Substitutions in an antibody Fv against an SH3b domain-containing protein

The target is an SH3b domain-containing protein from Nitrospirota.

Target sequence: MRDVDGDVHWIYKKLITKKYKCAVVKTDTANVRTGPGTGYGQNSFSPAQKYDSFKIVQTKSSWVKVVDEFGDRGWIFKNLLWIQ

Starting Fv, with heavy (H:) and light (L:) chains each numbered sequentially: VH: QVQLQQSDAELVKPGASVKISCKASGYTGTRLIIHWVKQKPEQGLEWIGYINVRNGLKKYNEKFKGKATLTADKSSSTAYMQLNSLTSEDSAVYFCKMSPPHYWGQGTTLTVSS VL: DIVMTQSQKFMSTSLGNRVSVTCKASQNVDEAVAWFQQKPGQSPKTLIYSASKRYSGVPDRFTGSGSGTDFTLTINNVQSEDLAEYFCQQSEDDALTFGGGTKLEIK

Modelled complex:
Amino acid sequence: MRDVDGDVHWIYKKLITKKYKCAVVKTDTANVRTGPGTGYGQNSFSPAQKYDSFKIVQTKSSWVKVVDEFGDRGWIFKNLLWIQ
Amino acid sequence: QVQLQQSDAELVKPGASVKISCKASGYTGTRLIIHWVKQKPEQGLEWIGYINVRNGLKKYNEKFKGKATLTADKSSSTAYMQLNSLTSEDSAVYFCKMSPPHYWGQGTTLTVSS
Amino acid sequence: DIVMTQSQKFMSTSLGNRVSVTCKASQNVDEAVAWFQQKPGQSPKTLIYSASKRYSGVPDRFTGSGSGTDFTLTINNVQSEDLAEYFCQQSEDDALTFGGGTKLEIK
């Protein structure tokens, strides 16, 4: 609720920092790769499951680097995600 | 509540093989990634590799390819590491660990003695 | 391979003091660093993950900081039970690599 509760200072501070976006896996599974491209192999976290949610920490072309609350990280193809 | 229980200490002769187990309990996550780590006295920690117990994906540190073989039993949430062609250089404490969450097994001491 | 370097192998301090254990990565690892405590004869115990997040049950006097290549574990108000070896670990790539360890002695 903090993002929507009308706290103008909190919302304003979030808007002026580096854009923080969330990603949610919309497909049944999504490969999580060691780099931004199909030429990179899957990592130990792969595959992500539907509805897994992440903080977006970098975007390169059609690839998004994500990290979860536990520190799991990697690159996912953008079209496999709901991004907001 | 999450526990990684490793098999008992082993005393073996050079040239033998050993298989160390690591059973996860109290864990309900959809992924179970078990890393294996070697620690010799007064030497640091060395990563051997990992296995995803749920789907069998694995990766080895190049140094340990041919030495270590990682397998898993999904139904019992157990990872295994087999060490082959043992020498005195393989004498160490071997840990399994989840990552994440970051839980460590209690360690399995392997002694290779002639 | 990403090399994690702990330049201090040994540190000595007194009860109640503040100590800082440092760890340097050979390339950018963002915040993918964990810190472990290992007492003689025991398995490692996780203190910090994601560079600065304290693991459940870890006392407030342990704090982690840093991002990129330079990381610090700070122990405030050092207690006798803090006698241990401390390791950093990176997990930015799909492999784990560990620092060489820093042994903390309390005089």
């Amino acid at each position: 609720m903090r993002d929507v509760d009308g706290d103008v200072h909190w919302i304003y501070k979030k808007l002026i920092t580096k854009k923080y976006k969330c990603a949610v896996v919309k497909t049944d599974t999504a490969n999580v790769r060691t780099g931004p491209g199909t030429g990179y192999g899957q990592n130990s976290f792969s595959p992500a499951q539907k509805y897994d949610s992440f903080k977006i920490v970098q975007t390169k072309s059609s690839w998004v680097k994500v990290v979860d609350e536990f520190g799991d990280r990697g690159w996912i193809f953008k079209n496999l995600l709901w991004i907001q | 509540q999450v526990q990684l229980q490793q098999s008992d200490a082993e005393l073996v002769k050079p040239g033998a093989s050993v298989k160390i187990s690591c059973k996860a309990s109290g864990y309900t996550g959809t992924r179970l990634i078990i890393h294996w780590v070697k620690q010799k006295p007064e030497q640091g920690l060395e990563w051997i590799g990992y296995i995803n117990v749920r789907n069998g994906l694995k990766k080895y540190n190049e140094k340990f390819k041919g030495k270590a073989t990682l397998t898993a039993d999904k139904s019992s949430s157990t990872a295994y590491m087999q060490l082959n062609s043992l020498t005195s250089e393989d004498s160490a404490v071997y840990f399994c660990k989840m990552s994440p969450p970051h839980y460590w097994g209690q360690g399995t001491t392997l002694t290779v003695s002639s | 391979d990403i090399v994690m370097t702990q330049s201090q192998k040994f540190m000595s301090t007194s009860l109640g003091n503040r100590v800082s254990v440092t760890c340097k990565a050979s390339q950018n690892v963002d915040e993918a660093v964990a810190w472990f405590q290992q007492k003689p004869g025991q398995s490692p115990k996780t203190l910090i993950y994601s560079a600065s997040k304290r693991y459940s049950g870890v006392p407030d006097r342990f704090t982690g900081s840093g991002s990129g290549t330079d990381f610090t574990l700070t122990i405030n108000n050092v207690q006798s039970e803090d006698l241990a070896e401390y390791f950093c670990q990176q997990s930015e790539d799909d492999a784990l690599t560990f620092g060489g360890g820093t042994k903390l002695e309390i005089k």

Nothing was measured in a lab: the structures and the effect of every change are computer predictions.

Trial 1. H:Asn52Tyr/L:Ala32Tyr left the Fv a much weaker predicted binder than the starting design. H:Asn52 had grazed target Ser44 and Ser46, and L:Ala32 had packed against target Arg73. The variant had no reliable pose, so its contacts could not be read. Two large rings may have crowded sites that suited smaller side chains, but either could have been responsible.

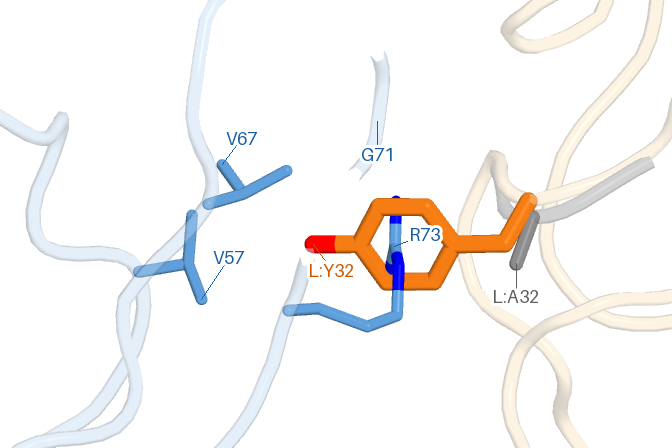
L:Ala32Tyr laid onto the earlier design's pose near target Val57, Val67, Gly71 and Arg73, with the old side chain gray, the new one orange and target residues blue. These views use one predicted model apiece and draw its polar contacts as dashes; the text counts only contacts that most of the models share.

Trial 2. The H:Asn52Ser/L:Asp94Ser variant was predicted to be far less able to bind the target. Again, no trustworthy pose emerged. L:Asp94 had packed against target Asn43 and Ser44 and hydrogen-bonded to both the backbone and side chain of Ser44. Serine is shorter and uncharged and may not have maintained that network, although the change at H:52 could also explain the loss.

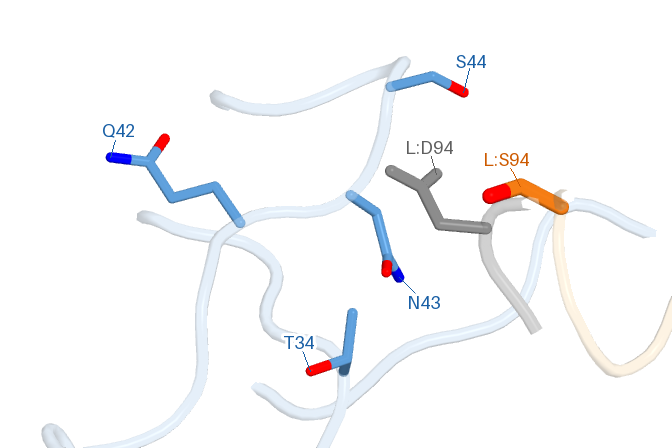
L:Asp94Ser with target Thr34, Gln42, Asn43 and Ser44.

Trial 3. As far as predicted binding went, H:Tyr50His/H:Pro100Arg was neutral, and the starting design stayed. H:His50 still packed on target Ser44 but lacked the tyrosine's hydrogen bond to its backbone. H:Arg100 kept the proline's packing on target Phe70 and Asp72 and added salt bridges to Asp68 and Asp72. Elsewhere, L:Lys53 lost its backbone hydrogen bond to target Glu69, and L:Glu92 its salt bridge to target Arg73. The gains and losses may have cancelled.

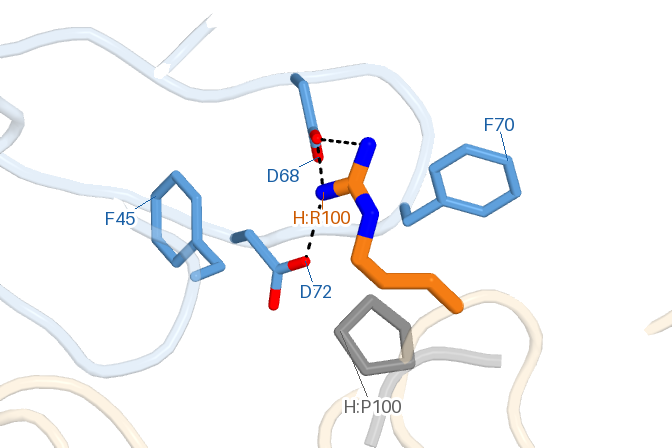
H:Pro100Arg with target Phe45, Asp68, Phe70 and Asp72.

Trial 4. Variant L:Glu92Trp behaved in the prediction as a binder equivalent to the best design so far, and was not kept. The glutamate's salt bridges to target Lys65 and Arg73 gave way to tryptophan packing on those residues and Val57. Also lost were the L:Asp30 salt bridge to target Lys65, the L:Lys53 bond to target Glu69 and the L:Asp94 packing on target Asn43. Lysine and arginine have long aliphatic stems, so a broad ring lying against them could plausibly stand in for charge pairing.

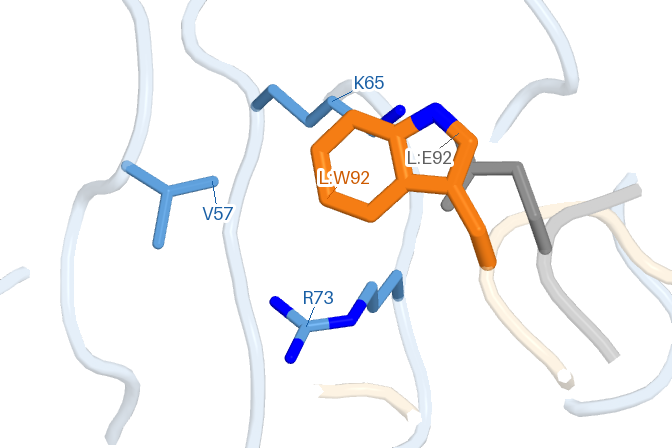
L:Glu92Trp with target Val57, Lys65 and Arg73.

Trial 5. With H:Ile33Gln/L:Ser91Thr, the computed binding verdict was much worse. H:Ile33 had packed on target Ser44, while L:Ser91 had only brushed target Arg73. The variant could not be placed on the target with confidence. Swapping a hydrophobic packing residue for a flexible polar one was a plausible cause, but the threonine's added branch could not be cleared of blame.

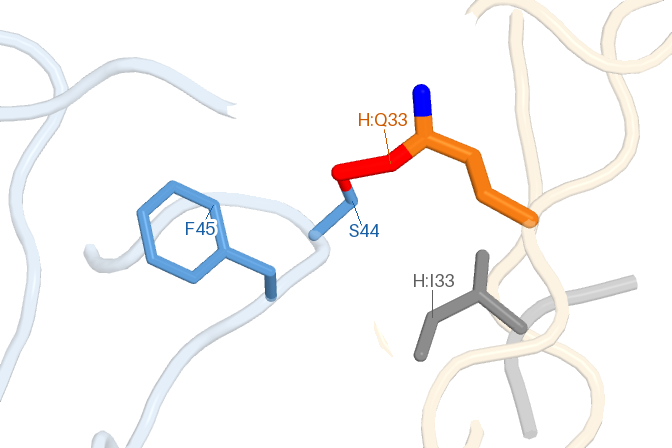
H:Ile33Gln with target Ser44 and Phe45.

Trial 6. With H:Ser99Gln/H:Pro101Trp in place, predicted binding was much stronger, and this became the best design so far. Neither original CDR-H3 residue had made a steady contact. The longer H:Gln99 hydrogen-bonded to target Ser44 and Asp72 and packed on Asp72, while H:Trp101 packed on target Phe70. An amide linking two polar groups and a ring meeting a ring both made chemical sense, though their shares could not be separated. Together they apparently outweighed the loss of H:Pro100 packing on target Asp72 and of hydrogen bonds from L:Lys53 to target Glu69 and from L:Asp94 to the target Ser44 side chain.

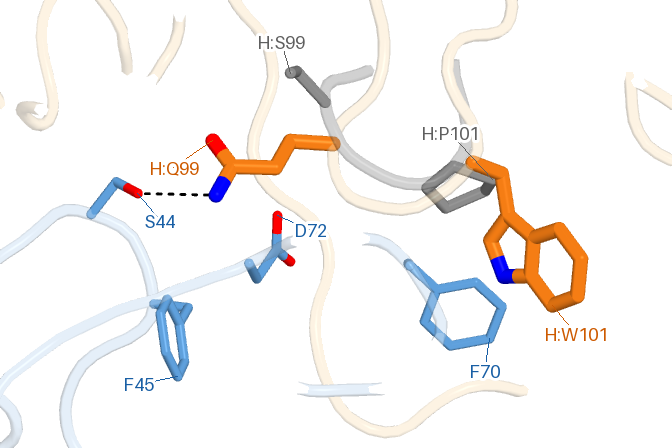
H:Ser99Gln/H:Pro101Trp with target Ser44, Phe45, Phe70 and Asp72.

Trial 7. H:Asn52Arg left the Fv a much weaker predicted binder. In the best design so far, H:Asn52 hydrogen-bonded to the backbone of target Ser44. Arginine bonded instead to the backbone of target Phe45 and Ser46 and packed on Phe45, while H:Asn55 lost its bond to the Ser46 backbone. Since variants carrying tyrosine or serine here had also fared badly, albeit alongside other substitutions, asparagine's particular length and geometry probably suited this target loop.

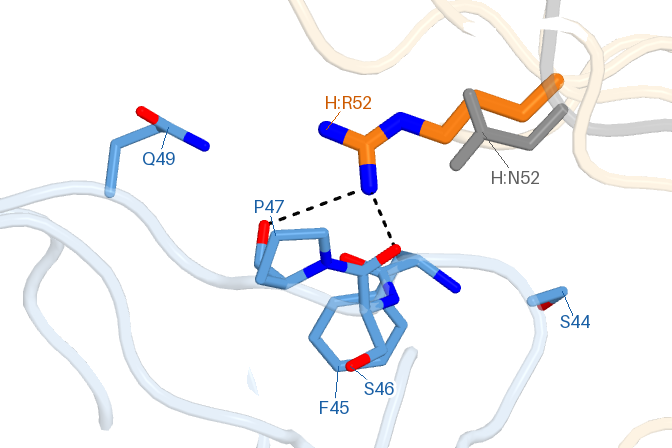
H:Asn52Arg with target Ser44, Phe45, Ser46, Pro47 and Gln49.

Trial 8. The H:Arg31Leu/L:Ala32Pro variant was predicted to be far less able to bind. H:Arg31 had packed on target Phe45 and formed salt bridges with Asp68 and Asp72; leucine kept only the packing. L:Pro32 packed on target Arg73 as alanine had. New contacts from L:Asp30 to target Arg73 and from L:Ser50 to the backbone of target Phe70 and Gly71 did not rescue the design. Removing a positive charge from an acidic patch was a likely cause, though proline may also have strained CDR-L1.

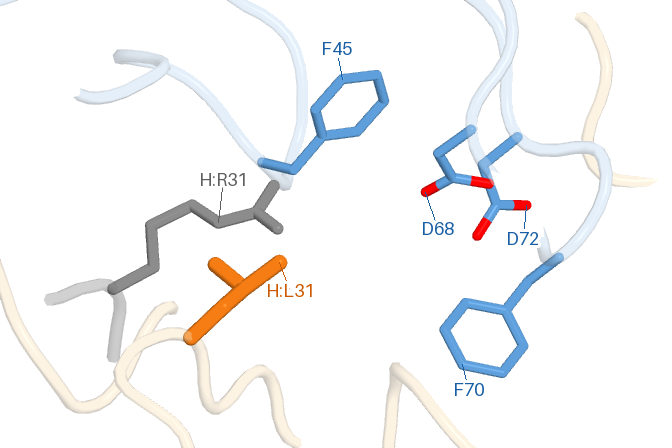
H:Arg31Leu with target Phe45, Asp68, Phe70 and Asp72.

Trial 9. For modelled binding, L:Glu31Gly was neutral, and it was not carried forward. Glutamate and glycine alike made only glancing contact with target Arg73, so this side chain seemed dispensable. L:Asp94 gained packing on target Thr34 and a hydrogen bond to Ser44, with no evident benefit.

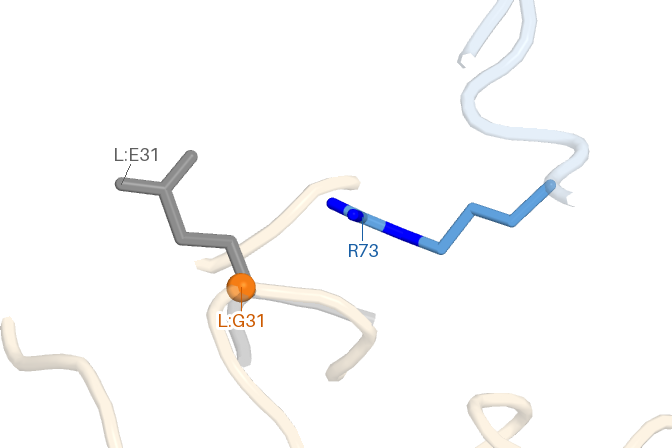
L:Glu31Gly with target Arg73.

Trial 10. Variant H:Ile34Met behaved as an improved binder in the prediction and became the best design so far. Neither isoleucine nor methionine made steady contact with the target, so the contacts did not explain the gain. This position usually faces the heavy domain's core, and methionine may have subtly altered how CDR-H1 was supported.

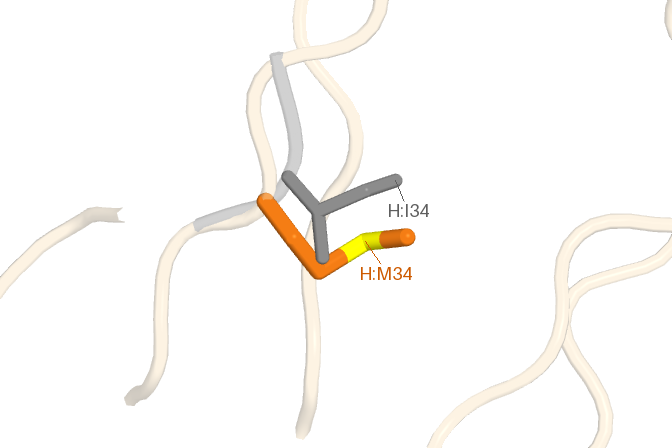
H:Ile34Met, with no target residue close enough to be drawn.

Trial 11. The predicted binding verdict on H:His102Phe/L:Asp30Arg was sharply worse. H:Phe102 packed on target Phe70, which histidine had only skimmed, and L:Tyr49 gained packing there too. L:Asp30 had formed a salt bridge with target Lys65, whereas L:Arg30 hydrogen-bonded to target Gln58 and put a positive charge beside that lysine. The salt bridge had vanished in trial 4 at no net cost, so repulsion seemed a better explanation than its loss alone, although the phenylalanine was never tested separately.

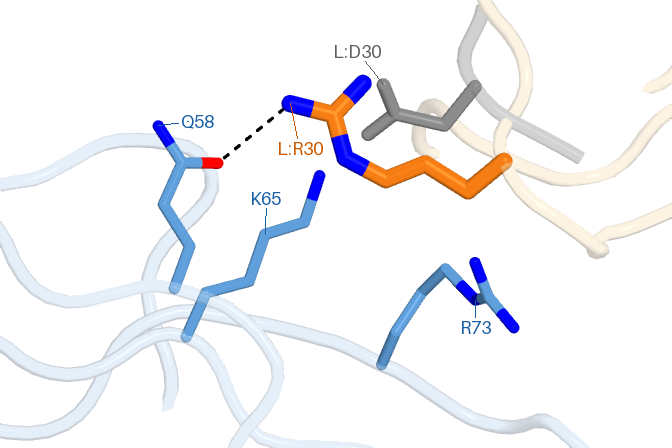
L:Asp30Arg with target Gln58, Lys65 and Arg73.

Trial 12. With H:Leu57Phe/L:Glu92Leu in place, computed binding was much weaker than for the best design so far. H:Leu57 had lightly touched target Gln42, Asn43 and Ser46, and L:Glu92 had paired with target Lys65 and Arg73. Neither replacement held a steady contact. H:Tyr50 also lost its bond to the target Ser44 backbone, and L:Ala32 its packing on target Arg73. Unlike tryptophan, leucine at L:92 offered nothing in return for the salt bridges, which may account for part of the drop.

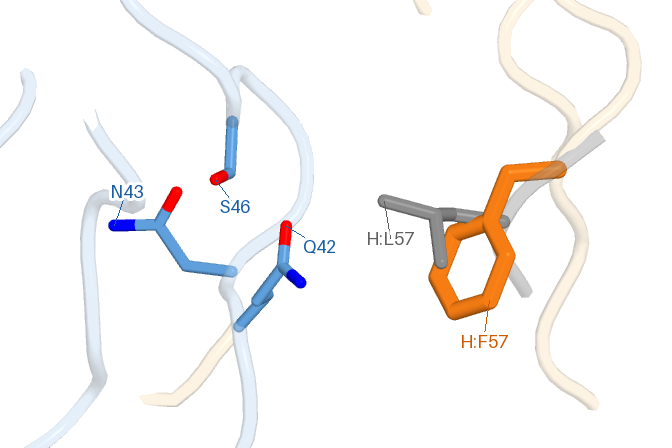
H:Leu57Phe with target Gln42, Asn43 and Ser46.

Trial 13. H:Ile33Val/L:Asp93Ser left the Fv a stronger predicted binder, and both substitutions were carried forward. H:Val33 packed on target Ser44 and Phe45 just as isoleucine had, and neither residue at L:93 contacted the target steadily. The contacts therefore offered no explanation, and neither substitution could take sole credit. Unlike the glutamine of trial 5, valine at least preserved a branched hydrophobic side chain at H:33.

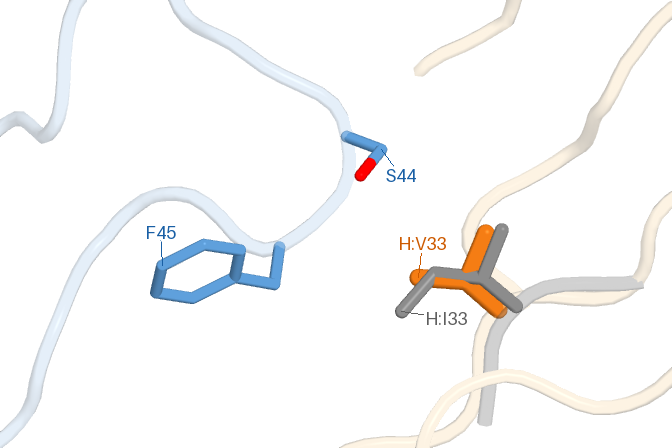
H:Ile33Val with target Ser44 and Phe45.

Trial 14. The L:Tyr49Asn/L:Glu92Pro variant was predicted to be less able to bind. L:Tyr49 had been at the fringe of target Glu69 and Phe70, and asparagine made a hydrogen bond to the Phe70 backbone. L:Pro92 gave up both salt bridges and merely grazed target Arg73. Proline may also have reshaped CDR-L3: L:Ser93 picked up hydrogen bonds to target Ser44 and packing on Phe45, while L:Asp94 lost its hold on target Asn43 and Ser44. That exchange apparently fell short of replacing what was lost.

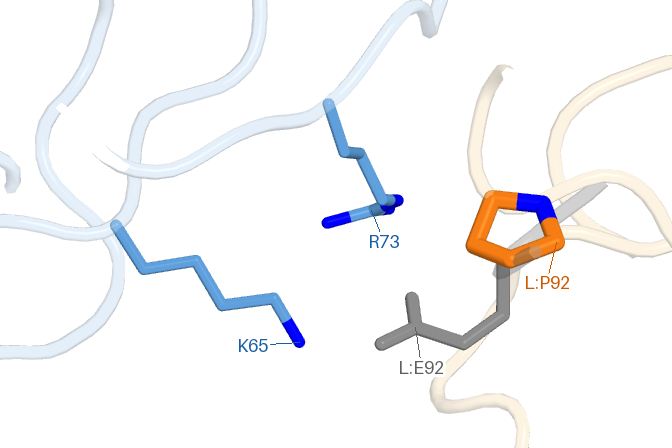
L:Glu92Pro with target Lys65 and Arg73.

Trial 15. As far as predicted binding went, H:Arg31Asn/H:Tyr50Asn was strongly detrimental. H:Arg31 had packed on target Phe45 and paired with Asp52, Asp68 and Asp72; asparagine instead bonded to the backbone of Phe45 and Pro47. H:Asn50 traded the tyrosine's packing on target Ser44 for a hydrogen bond, and H:Gln99 lost its own bond to that serine. New contacts from H:Leu57, H:Lys59 and H:His102 to target Ser44, Gln42 and Phe70, respectively, did not compensate. As in trial 8, losing the arginine's charge was a likely cause, though not an isolated one.

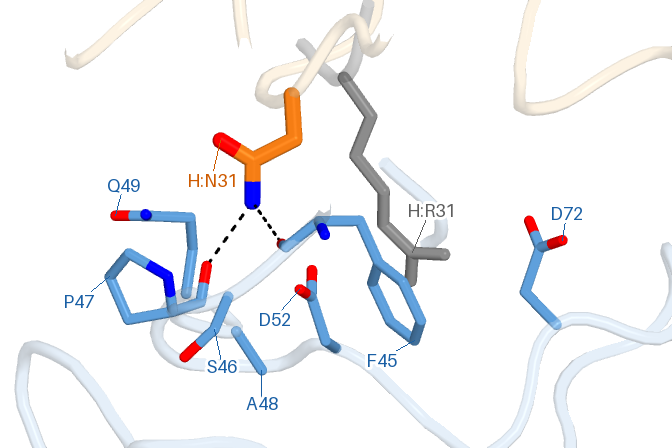
H:Arg31Asn with target Phe45, Ser46, Pro47, Ala48, Gln49, Asp52 and Asp72.

The best design overall came from trial 13 and carried H:Ile33Val/H:Ile34Met/H:Ser99Gln/H:Pro101Trp/L:Asp93Ser. It had a confidently modelled interface and was predicted to bind far better than the starting design.

Final sequence: VH: QVQLQQSDAELVKPGASVKISCKASGYTGTRLVMHWVKQKPEQGLEWIGYINVRNGLKKYNEKFKGKATLTADKSSSTAYMQLNSLTSEDSAVYFCKMQPWHYWGQGTTLTVSS VL: DIVMTQSQKFMSTSLGNRVSVTCKASQNVDEAVAWFQQKPGQSPKTLIYSASKRYSGVPDRFTGSGSGTDFTLTINNVQSEDLAEYFCQQSESDALTFGGGTKLEIK

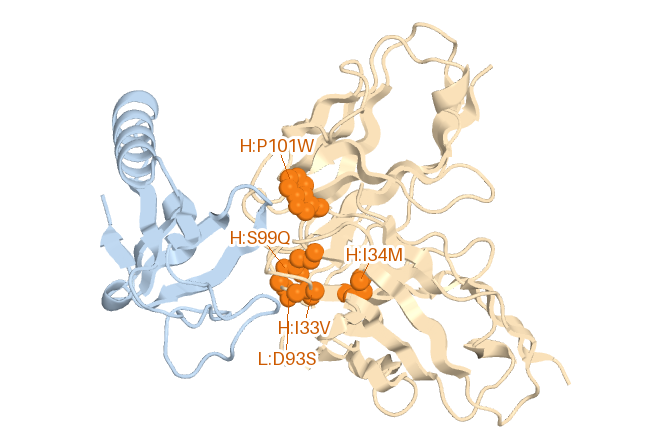
The whole final complex, with the target pale blue, the binder pale orange and side chains that differ from the start as orange spheres.

The predictions favored a binder that met each patch of this target on its own terms. The target loop from Asn43 to Ser46 called for hydrogen bonds to its backbone from H:Asn52, H:Asn55 and L:Asp94, with packing from a compact hydrophobic residue at H:33 and a ring at H:50. Target Asp52, Asp68 and Asp72 suited arginine at H:31, which also lay against Phe45. The largest gain came from combining H:Gln99, which linked target Ser44 and Asp72, with H:Trp101, which joined H:Pro100 on target Phe70. Target Lys65 and Arg73 suited acidic residues at L:30 and L:92, with tryptophan tolerated at L:92, and a small alanine at L:32. Methionine at H:34 helped without any steady contact.

The clearest substitution to avoid was H:Asn52Arg. On the less direct evidence of paired substitutions, the predictions also disfavored other replacements at H:52, removing the charge at H:31, glutamine at H:33, a positive charge beside target Lys65, and leucine or proline at L:92. New contacts were no guarantee of better predicted binding when they came at the expense of these.